A binder for this site on a DUF3168 domain-containing protein from Micromonosporaceae faces a mixed chemical problem. The target's strands expose aromatic and aliphatic side chains next to aspartates, so a partner has to cover greasy surface without stranding charged groups away from water.

Target sequence: MIREHADAVLALLRAAPGTTALTVYDGAVAEDPVTGRSKPPPYALVYFADADPEEPDSRPLSARPARYVLRAYVHSVGLTATASRSVAERVRAALLNVRPTVAGRQCWPIRREDGQPPQRDDSTGSPVMDRVDVYRLESEPA

Starting nanobody (VHH): QVQLVESGGGLVQPGRSLRLSCAASGYNFRYYVMAWYRQAPGKQRELVASIFGTRDTYYADSVKGRFTISRDNGKNTVYLQMNSLKPEDTAVYYCNVGILGYWGQGTQVTVSS

Here is the predicted structure of the unmutated complex.
Amino acid sequence: MIREHADAVLALLRAAPGTTALTVYDGAVAEDPVTGRSKPPPYALVYFADADPEEPDSRPLSARPARYVLRAYVHSVGLTATASRSVAERVRAALLNVRPTVAGRQCWPIRREDGQPPQRDDSTGSPVMDRVDVYRLESEPA
Amino acid sequence: QVQLVESGGGLVQPGRSLRLSCAASGYNFRYYVMAWYRQAPGKQRELVASIFGTRDTYYADSVKGRFTISRDNGKNTVYLQMNSLKPEDTAVYYCNVGILGYWGQGTQVTVSS
């Protein structure tokens, strides 16, 4: 279930509008095989989690079987806060209010539910700005 | 400021268990992958296990079935339960925050008769 929904989100991001392709990573940034260092921004890095038992929407109601909720934690990364926000705007354009296509599922428009402003990441020799936006995908059987 | 503090290491006999903890602060814990790495003397640091959310886990082949990573978002803490320890598991174990790249100071695990 998670794989099919995550693939749909990644496809939308990889088709993001713009004059240049948006670099999108699923769970890990690619590394330069010679230096071992992460590829430089700009990029979007996405982590996926389906709903936890503590989540009210993840708990089945007796009348609503098979509802599925996926969260995409999208890190929009740039060398500056402005670059990070520019990546985030492309992500928003690709995901917000879009109905993804998942075989055998009826998907609702994707909503943004949470996030944080660009934060400095200076743990490596290449400091970057990291903005997070959390997008919510819901589906039911078609 | 991001801080990661590992604890729970020690000297144990082969076949015994240890539970490592990593207390995290200074960032929004639930947004990031947390990982355990280890480094034995003279070797490169290697990924042992990682987790995002409560159940999206990865394990290195050398520890699969013996080690379990878990996290408590309410306590900002990640755990590594290490069962059936072998001398080959002897290393300094480090907690790591995914994309942020911060590391703890490490905790020594020694498996020896």
């Amino acid at each position: 279930m998670i794989r099919e929904h995550a693939d749909a989100v990644l496809a939308l991001l990889r088709a993001a509008p713009g004059t240049t392709a948006l670099t999108v990573y699923d769970g890990a940034v690619a590394e330069d095989p010679v230096t071992g260092r992460s590829k430089p921004p700009p990029y979007a890095l996405v982590y996926f989690a389906d709903a936890d038992p503590e989540e009210p929407d993840s708990r089945p109601l007796s009348a609503r079987p098979a509802r599925y909720v996926l969260r995409a934690y999208v890190h929009s990364v740039g060398l500056t806060a402005t670059a990070s926000r520019s990546v985030a705007e492309r992500v928003r354009a690709a995901l917000l209010n879009v109905r993804p296509t998942v075989a055998g599922r009826q998907c609702w428009p994707i909503r943004r539910e949470d996030g944080q402003p660009p934060q400095r990441d200076d743990s490596t020799g290449s400091p970057v700005m990291d903005r997070v936006d959390v997008y919510r995908l819901e589906s039911e059987p078609a | 400021q991001v801080q990661l503090v590992e604890s729970g290491g020690g000297l144990v006999q082969p076949g015994r268990s240890l539970r490592l903890s990593c207390a995290a602060s200074g960032y929004n814990f639930r947004y990031y992958v947390m990982a355990w790495y280890r480094q034995a003397p003279g070797k490169q640091r290697e990924l042992v296990a990682s987790i995002f959310g409560t159940r999206d886990t990865y394990y290195a082949d050398s520890v699969k079935g013996r080690f379990t990573i878990s996290r408590d978002n309410g306590k900002n803490t990640v755990y590594l339960q290490m069962n059936s320890l072998k001398p080959e598991d002897t290393a300094v174990y480090y907690c790591n925050v995914g994309i942020l790249g911060y590391w703890g100071q490490g905790t020594q695990v020694t498996v020896s008769s």

All structures and effects here were computed by comparing predicted interfaces, and none was measured. Residues are numbered sequentially along each chain, not by an antibody scheme. Each candidate was built from and compared with the working design, the best one up to that point.

## Candidate 1: Arg30 and Thr54

Arg30Asp with Thr54Asn was predicted to be strongly deleterious. Arg30, in the binder's CDR1 loop, had formed a salt bridge with target Asp114, while Thr54 in CDR2 had no consistent partner. The candidate could not be placed reliably, plausibly because the new aspartate faced a like charge.

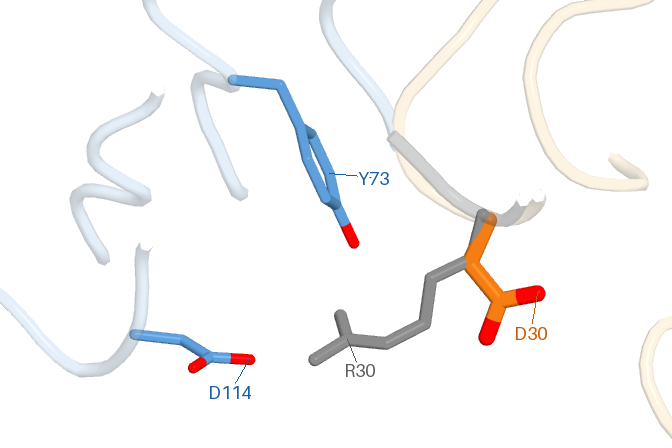
Arg30Asp overlaid on the earlier pose near target Tyr73 and Asp114, with the old side chain gray, the new one orange and target residues blue. In every panel, a dashed line is a polar contact in that particular model; the text goes by what most predictions agree on, which may be fewer bonds.

## Candidate 2: Phe52 and Ile99

Phe52Leu with Ile99Thr underperformed badly in silico, leaving the binding mode uncertain. Phe52 in CDR2 had covered target Tyr47, Phe48, Ala49 and Tyr73, and Ile99 in CDR3 had rested against target Leu45 and His75. Both replacements reduced nonpolar surface, so either could have been responsible.

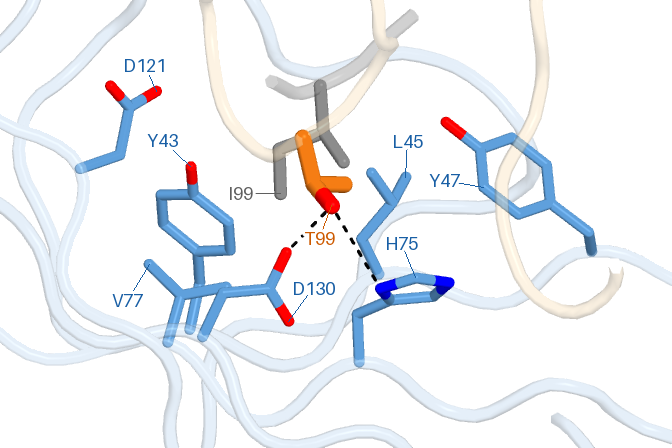
Ile99Thr among target residues including Leu45, Tyr47 and His75.

## Candidate 3: Arg55, Leu100 and Gly101

Arg55Lys, Leu100His and Gly101Leu together were predicted to be neutral and were not kept. Lys55 lost arginine's salt bridge to target Asp50, His100 traded target Asp121 and Ser123 for Val128, and Leu101 grazed target Glu31 instead of Ser123. New contacts may have compensated: binder Tyr27 hydrogen-bonded to target Asp121, and binder Ile99 reached target Val77 and Asp130.

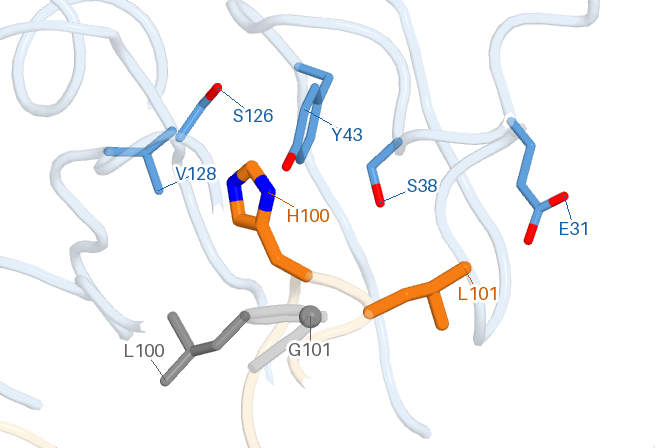
Leu100His and Gly101Leu near target Glu31 and Val128, with the old binder overlaid on the new pose.

## Candidate 4: Tyr31 and Arg55

Tyr31Asn with Arg55Lys fell far behind in silico, with no dependable docking. Binder Tyr31 had lain against target Tyr73, Gly115, Gln116, Val132 and Val134, a patch that small, polar asparagine could hardly cover. Since Lys55 had appeared in a neutral candidate, the lost ring was the likelier cause.

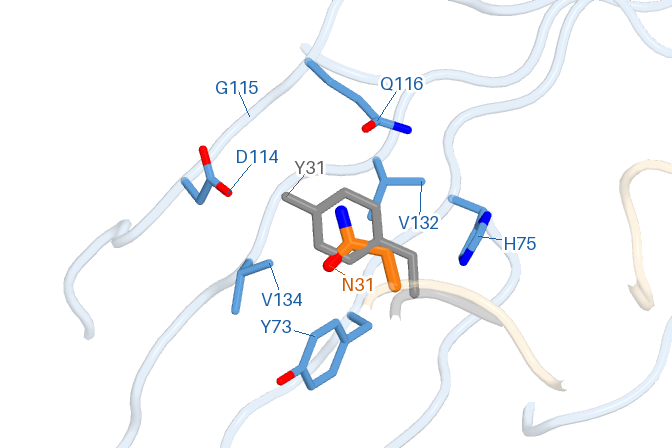
Tyr31Asn beside target Tyr73, Gln116, Val132 and Val134.

## Candidate 5: Tyr31, Ile99 and Tyr102

The prediction for Tyr31His, Ile99Asn and Tyr102Met was sharply deleterious, and no clear complex emerged. Histidine offered a smaller, more polar ring, asparagine put an amide where isoleucine had met target Leu45, and methionine removed the ring lying on target Ser123. Their effects could not be separated.

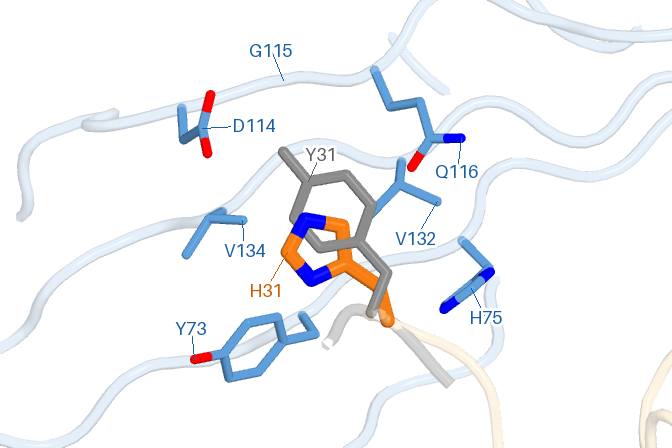
Tyr31His with target Tyr73, His75, Asp114 and Val132.

## Candidate 6: Tyr58 and Ile99

Tyr58Lys with Ile99Met outperformed the starting sequence in silico and became the working design. Met99 retained the contacts with target Leu45 and His75 and extended to Asp130. Binder position 58 had no regular partner before or after, which suggests, without proving, that the longer, flexible methionine supplied the gain.

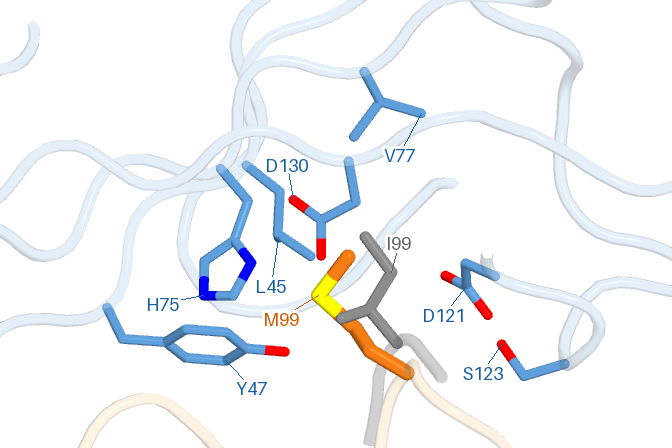
Ile99Met near target Leu45, His75 and Asp130.

## Candidate 7: Arg30, Phe52 and Arg55

Arg30Trp, Phe52Ile and Arg55Phe were predicted to be highly deleterious, giving no trustworthy placement. Uncharged aromatics could not reproduce the arginines' salt bridges to target Asp114 and Asp50. Branched isoleucine may also have fitted poorly against target Tyr47 and Tyr73.

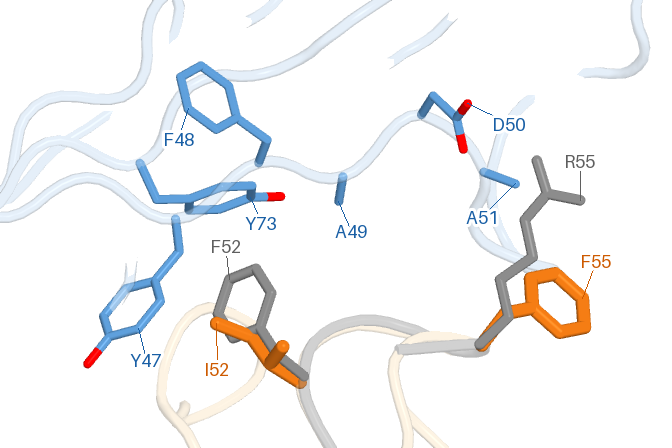
Phe52Ile and Arg55Phe overlaid on the earlier pose near target Tyr47, Asp50 and Tyr73.

## Candidate 8: Asn28, Tyr32 and Leu100

Combining Asn28Ser, Tyr32Gly and Leu100Asp underperformed severely in silico and left the pose unresolved. Binder Asn28 and Tyr32 had hydrogen-bonded to target Gln116, with Tyr32 also leaning on target His75. Glycine removed that ring entirely, while Asp100 may have been repelled by target Asp121 and Asp122, which leucine had brushed.

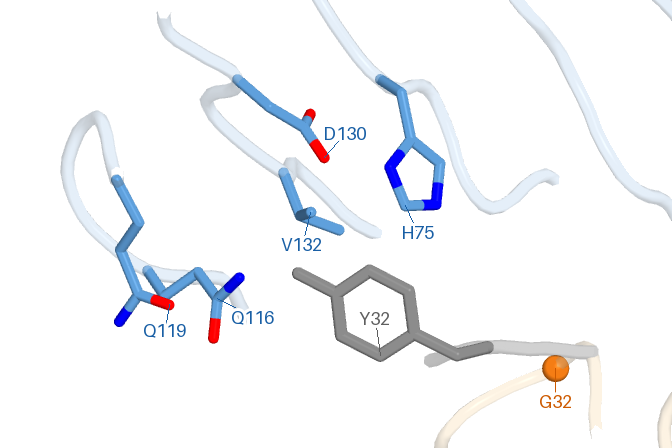
Tyr32Gly overlaid on the earlier pose beside target His75, Gln116 and Asp130.

## Candidate 9: Arg55 and Leu100

Arg55Met with Leu100Asn was predicted to be deleterious. Methionine gave up the salt bridge to target Asp50 and found no substitute, while Asn100, like leucine, only skimmed the target around Ser123. Binder Asn28 also lost its hydrogen bond to target Gln116. These uncompensated polar losses probably explained the decline.

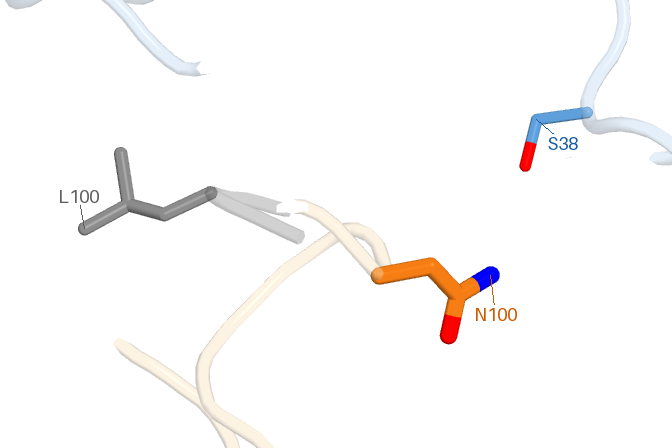
Leu100Asn near target Ser38, with the old binder overlaid on the new pose.

## Candidate 10: Asn28, Tyr32 and Gly101

Asn28Tyr, Tyr32Leu and Gly101Tyr underperformed by a wide margin in silico, with no convincing arrangement of the chains. Leu32 lacked the hydroxyl needed to bond to target Gln116. The new tyrosines may also have crowded spots where small residues had met target Gln116 and Ser123.

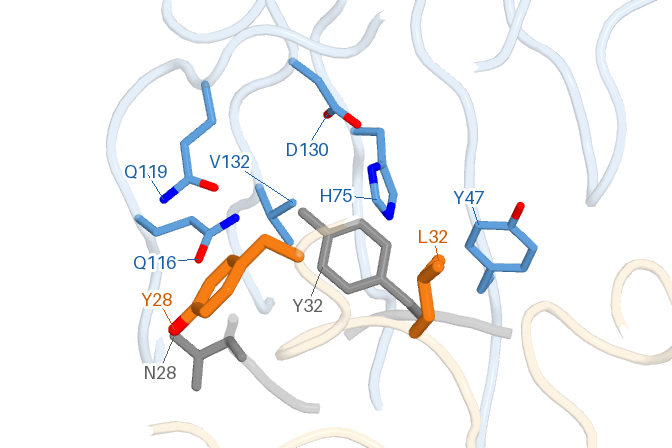
Tyr32Leu and Asn28Tyr with target His75, Gln116 and Gln119.

## Candidate 11: Tyr31, Tyr32 and Leu100

Tyr31Phe, Tyr32Met and Leu100Ser were predicted to be strongly deleterious, and the docking was unreliable. Phe31 lacked the hydroxyl that had bonded to target Asp114 and Gly115, and Met32 lacked the phenol that had engaged target His75 and Gln116. Binder Leu100 had made only glancing contact, so suspicion fell on CDR1.

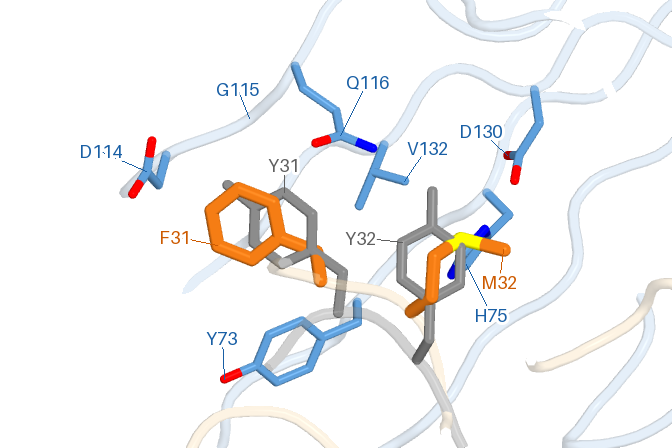
Tyr31Phe and Tyr32Met beside target His75, Asp114, Gly115 and Gln116.

## Candidate 12: Tyr31 and Val33

Tyr31Phe with Val33Pro was predicted to be beneficial, and both were carried forward. Phe31 lost the hydroxyl's hydrogen bonds but kept the ring's packing, now including target Asp114, and the backbone bond to target His75. Pro33 sat against target Tyr47 as valine had, and binder Met99 now reached that ring too.

Proline may have stiffened the loop, though neither replacement was tested alone. The hydroxyl appeared dispensable, making Tyr32Met the leading suspect in the previous candidate.

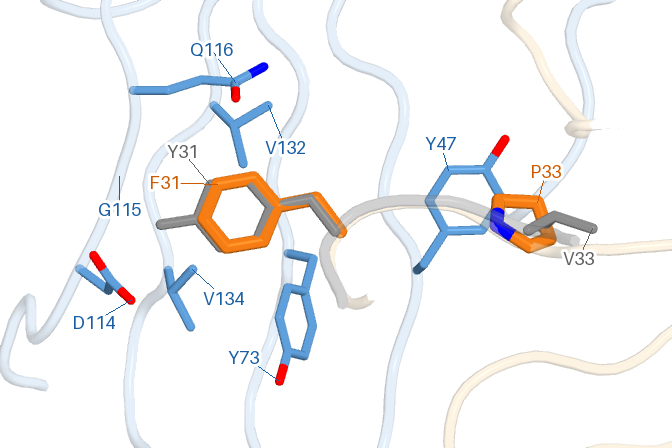
Tyr31Phe and Val33Pro with target Tyr47, Tyr73, Asp114 and Val132.

## Candidate 13: Asn28, Pro33 and Phe52

Asn28Asp, Pro33Ala and Phe52Trp greatly underperformed in silico, yielding no credible complex. Alanine offered target Tyr47 less surface, and tryptophan may have been too bulky for the patch around target Ala49 and Tyr73. Asp28 also added a charge where a neutral amide had bonded to target Gln116.

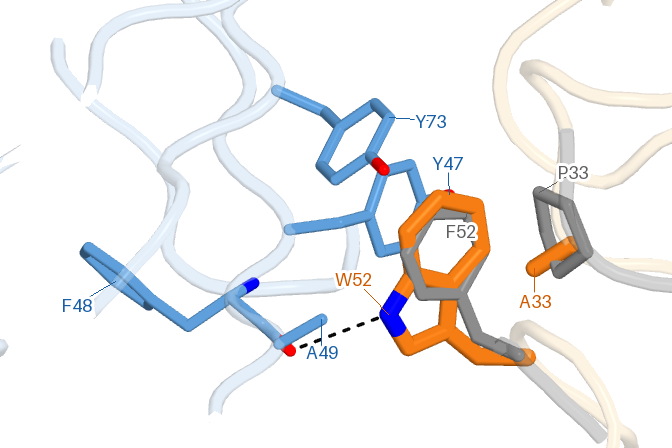
Phe52Trp and Pro33Ala against target Tyr47, Phe48, Ala49 and Tyr73.

## Candidate 14: Asn28, Phe52 and Leu100

Asn28Ser, Phe52Met and Leu100His outperformed the working design in silico, and all were kept. Ser28 preserved the hydrogen bond to target Gln116, Met52 covered target Tyr47, Ala49 and Tyr73, and His100 retained the backbone bond to target Ser123.

Packing against target Phe48 and Asp121 disappeared, as did binder Tyr32's bond to target Gln116, but binder Arg55 and Asp56 gained contacts with target Asp52 and Ala49, respectively. Flexible methionine may have let CDR2 settle closer.

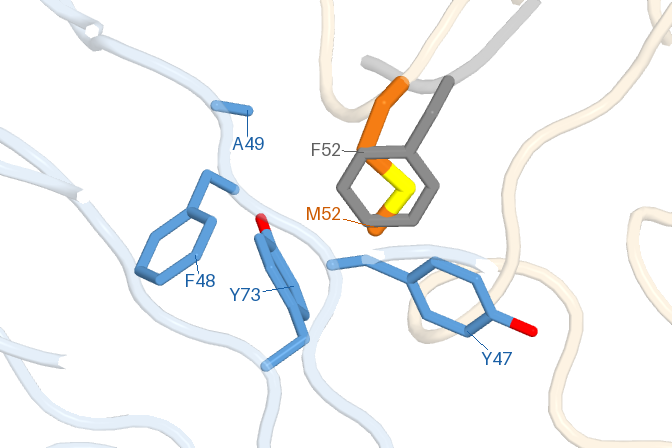
Phe52Met beside target Tyr47, Phe48, Ala49 and Tyr73.

## Candidate 15: Phe31, Gly98 and Tyr102

Phe31Thr, Gly98Arg and Tyr102Leu were predicted to be severely deleterious, leaving the binder's position in doubt. Threonine was probably too small for the patch around target Val132 and Val134. Arginine added bulk where glycine had grazed target Tyr47, and leucine could not supply tyrosine's hydrogen bond to the backbone of target Ser123.

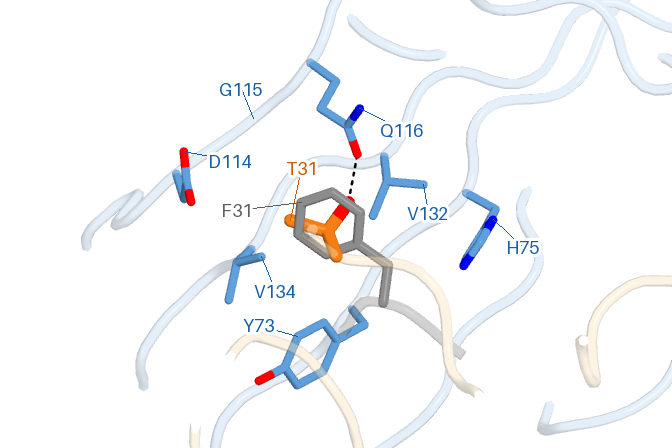
Phe31Thr among target Tyr73, Gln116, Val132 and Val134.

## Candidate 16: Gly98 and Tyr102

Gly98Ser with Tyr102Glu underperformed in silico. Ser98 found no lasting partner, and Glu102 only brushed target Ser123, where tyrosine had packed and hydrogen-bonded. Glutamate may have been unwelcome beside target Asp121 and Asp122. Binder Arg55 also lost its salt bridge to target Asp50, for reasons the contacts did not reveal.

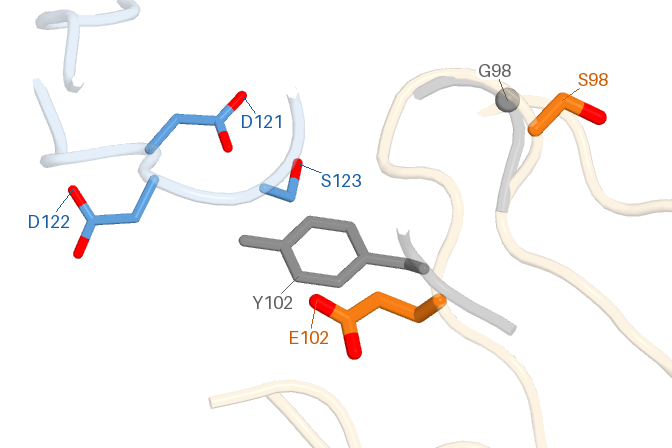
Tyr102Glu and Gly98Ser with target Asp121, Asp122 and Ser123.

## Candidate 17: Arg30 and Arg55

Arg30Ser with Arg55Ser was predicted to be highly deleterious. The salt bridges to target Asp114, Asp50 and Asp52 vanished, leaving Ser30 unpartnered and Ser55 just reaching target Glu55. The binder shifted, and its Ser28 lost the bond to target Gln116. The arginines, as a pair, apparently helped hold its orientation.

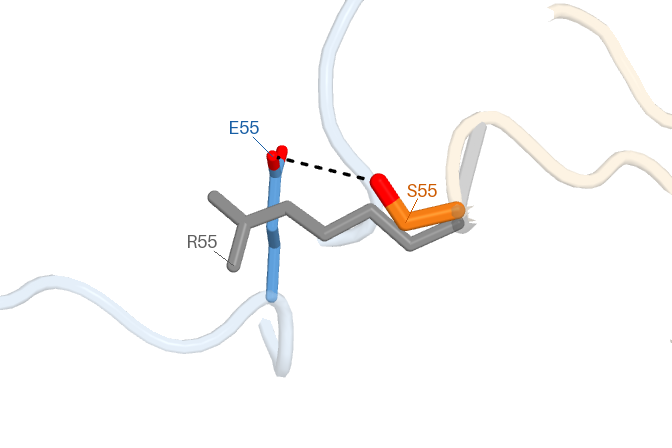
Arg55Ser near target Glu55, with the old binder overlaid on the new pose.

## The resulting design

Candidate 14 was the best overall, far outperforming the start in silico with a confidently predicted interface. It carried Asn28Ser, Tyr31Phe, Val33Pro, Phe52Met, Tyr58Lys, Ile99Met and Leu100His.

Final sequence: QVQLVESGGGLVQPGRSLRLSCAASGYSFRFYPMAWYRQAPGKQRELVASIMGTRDTKYADSVKGRFTISRDNGKNTVYLQMNSLKPEDTAVYYCNVGMHGYWGQGTQVTVSS

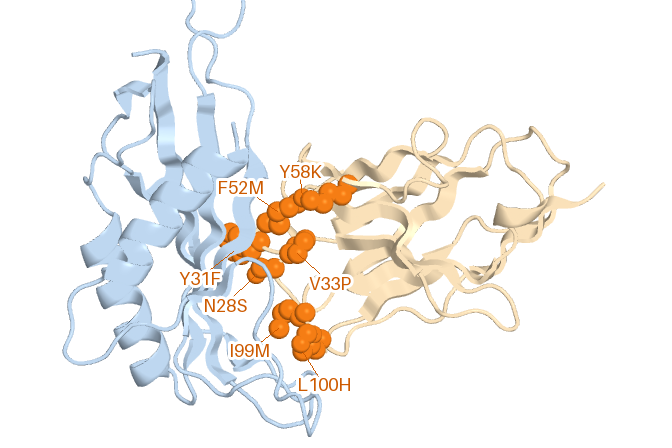
The final complex, with the target pale blue, the binder pale orange and side chains that differ from the start as orange spheres.

## What this target wants

Because replacements always came in groups, preferences at single positions are inferences. The predictions favored a six-membered aromatic ring at binder position 31, over target Tyr73, Val132 and Val134, with binder Tyr32 against target His75. Around target Tyr47 they favored proline at binder position 33 and methionine at 52, where phenylalanine also served. Methionine was favored at binder position 99, although it was not among the final model's main contacts.

Around this core, the predictions favored binder Arg30 facing target Asp114 and binder Arg55 facing target Asp50 and Asp52. A small, neutral hydrogen-bonding residue at binder position 28 suited target Gln116, while the binder's Tyr102 and the backbone of its residue 100 held target Ser123.

On the binder, the predictions argued against smaller polar residues at 31 or 99, losing the tyrosine at 32 or 102, branched or oversized side chains at 52, removing both arginines, and placing acidic groups opposite the target's aspartates.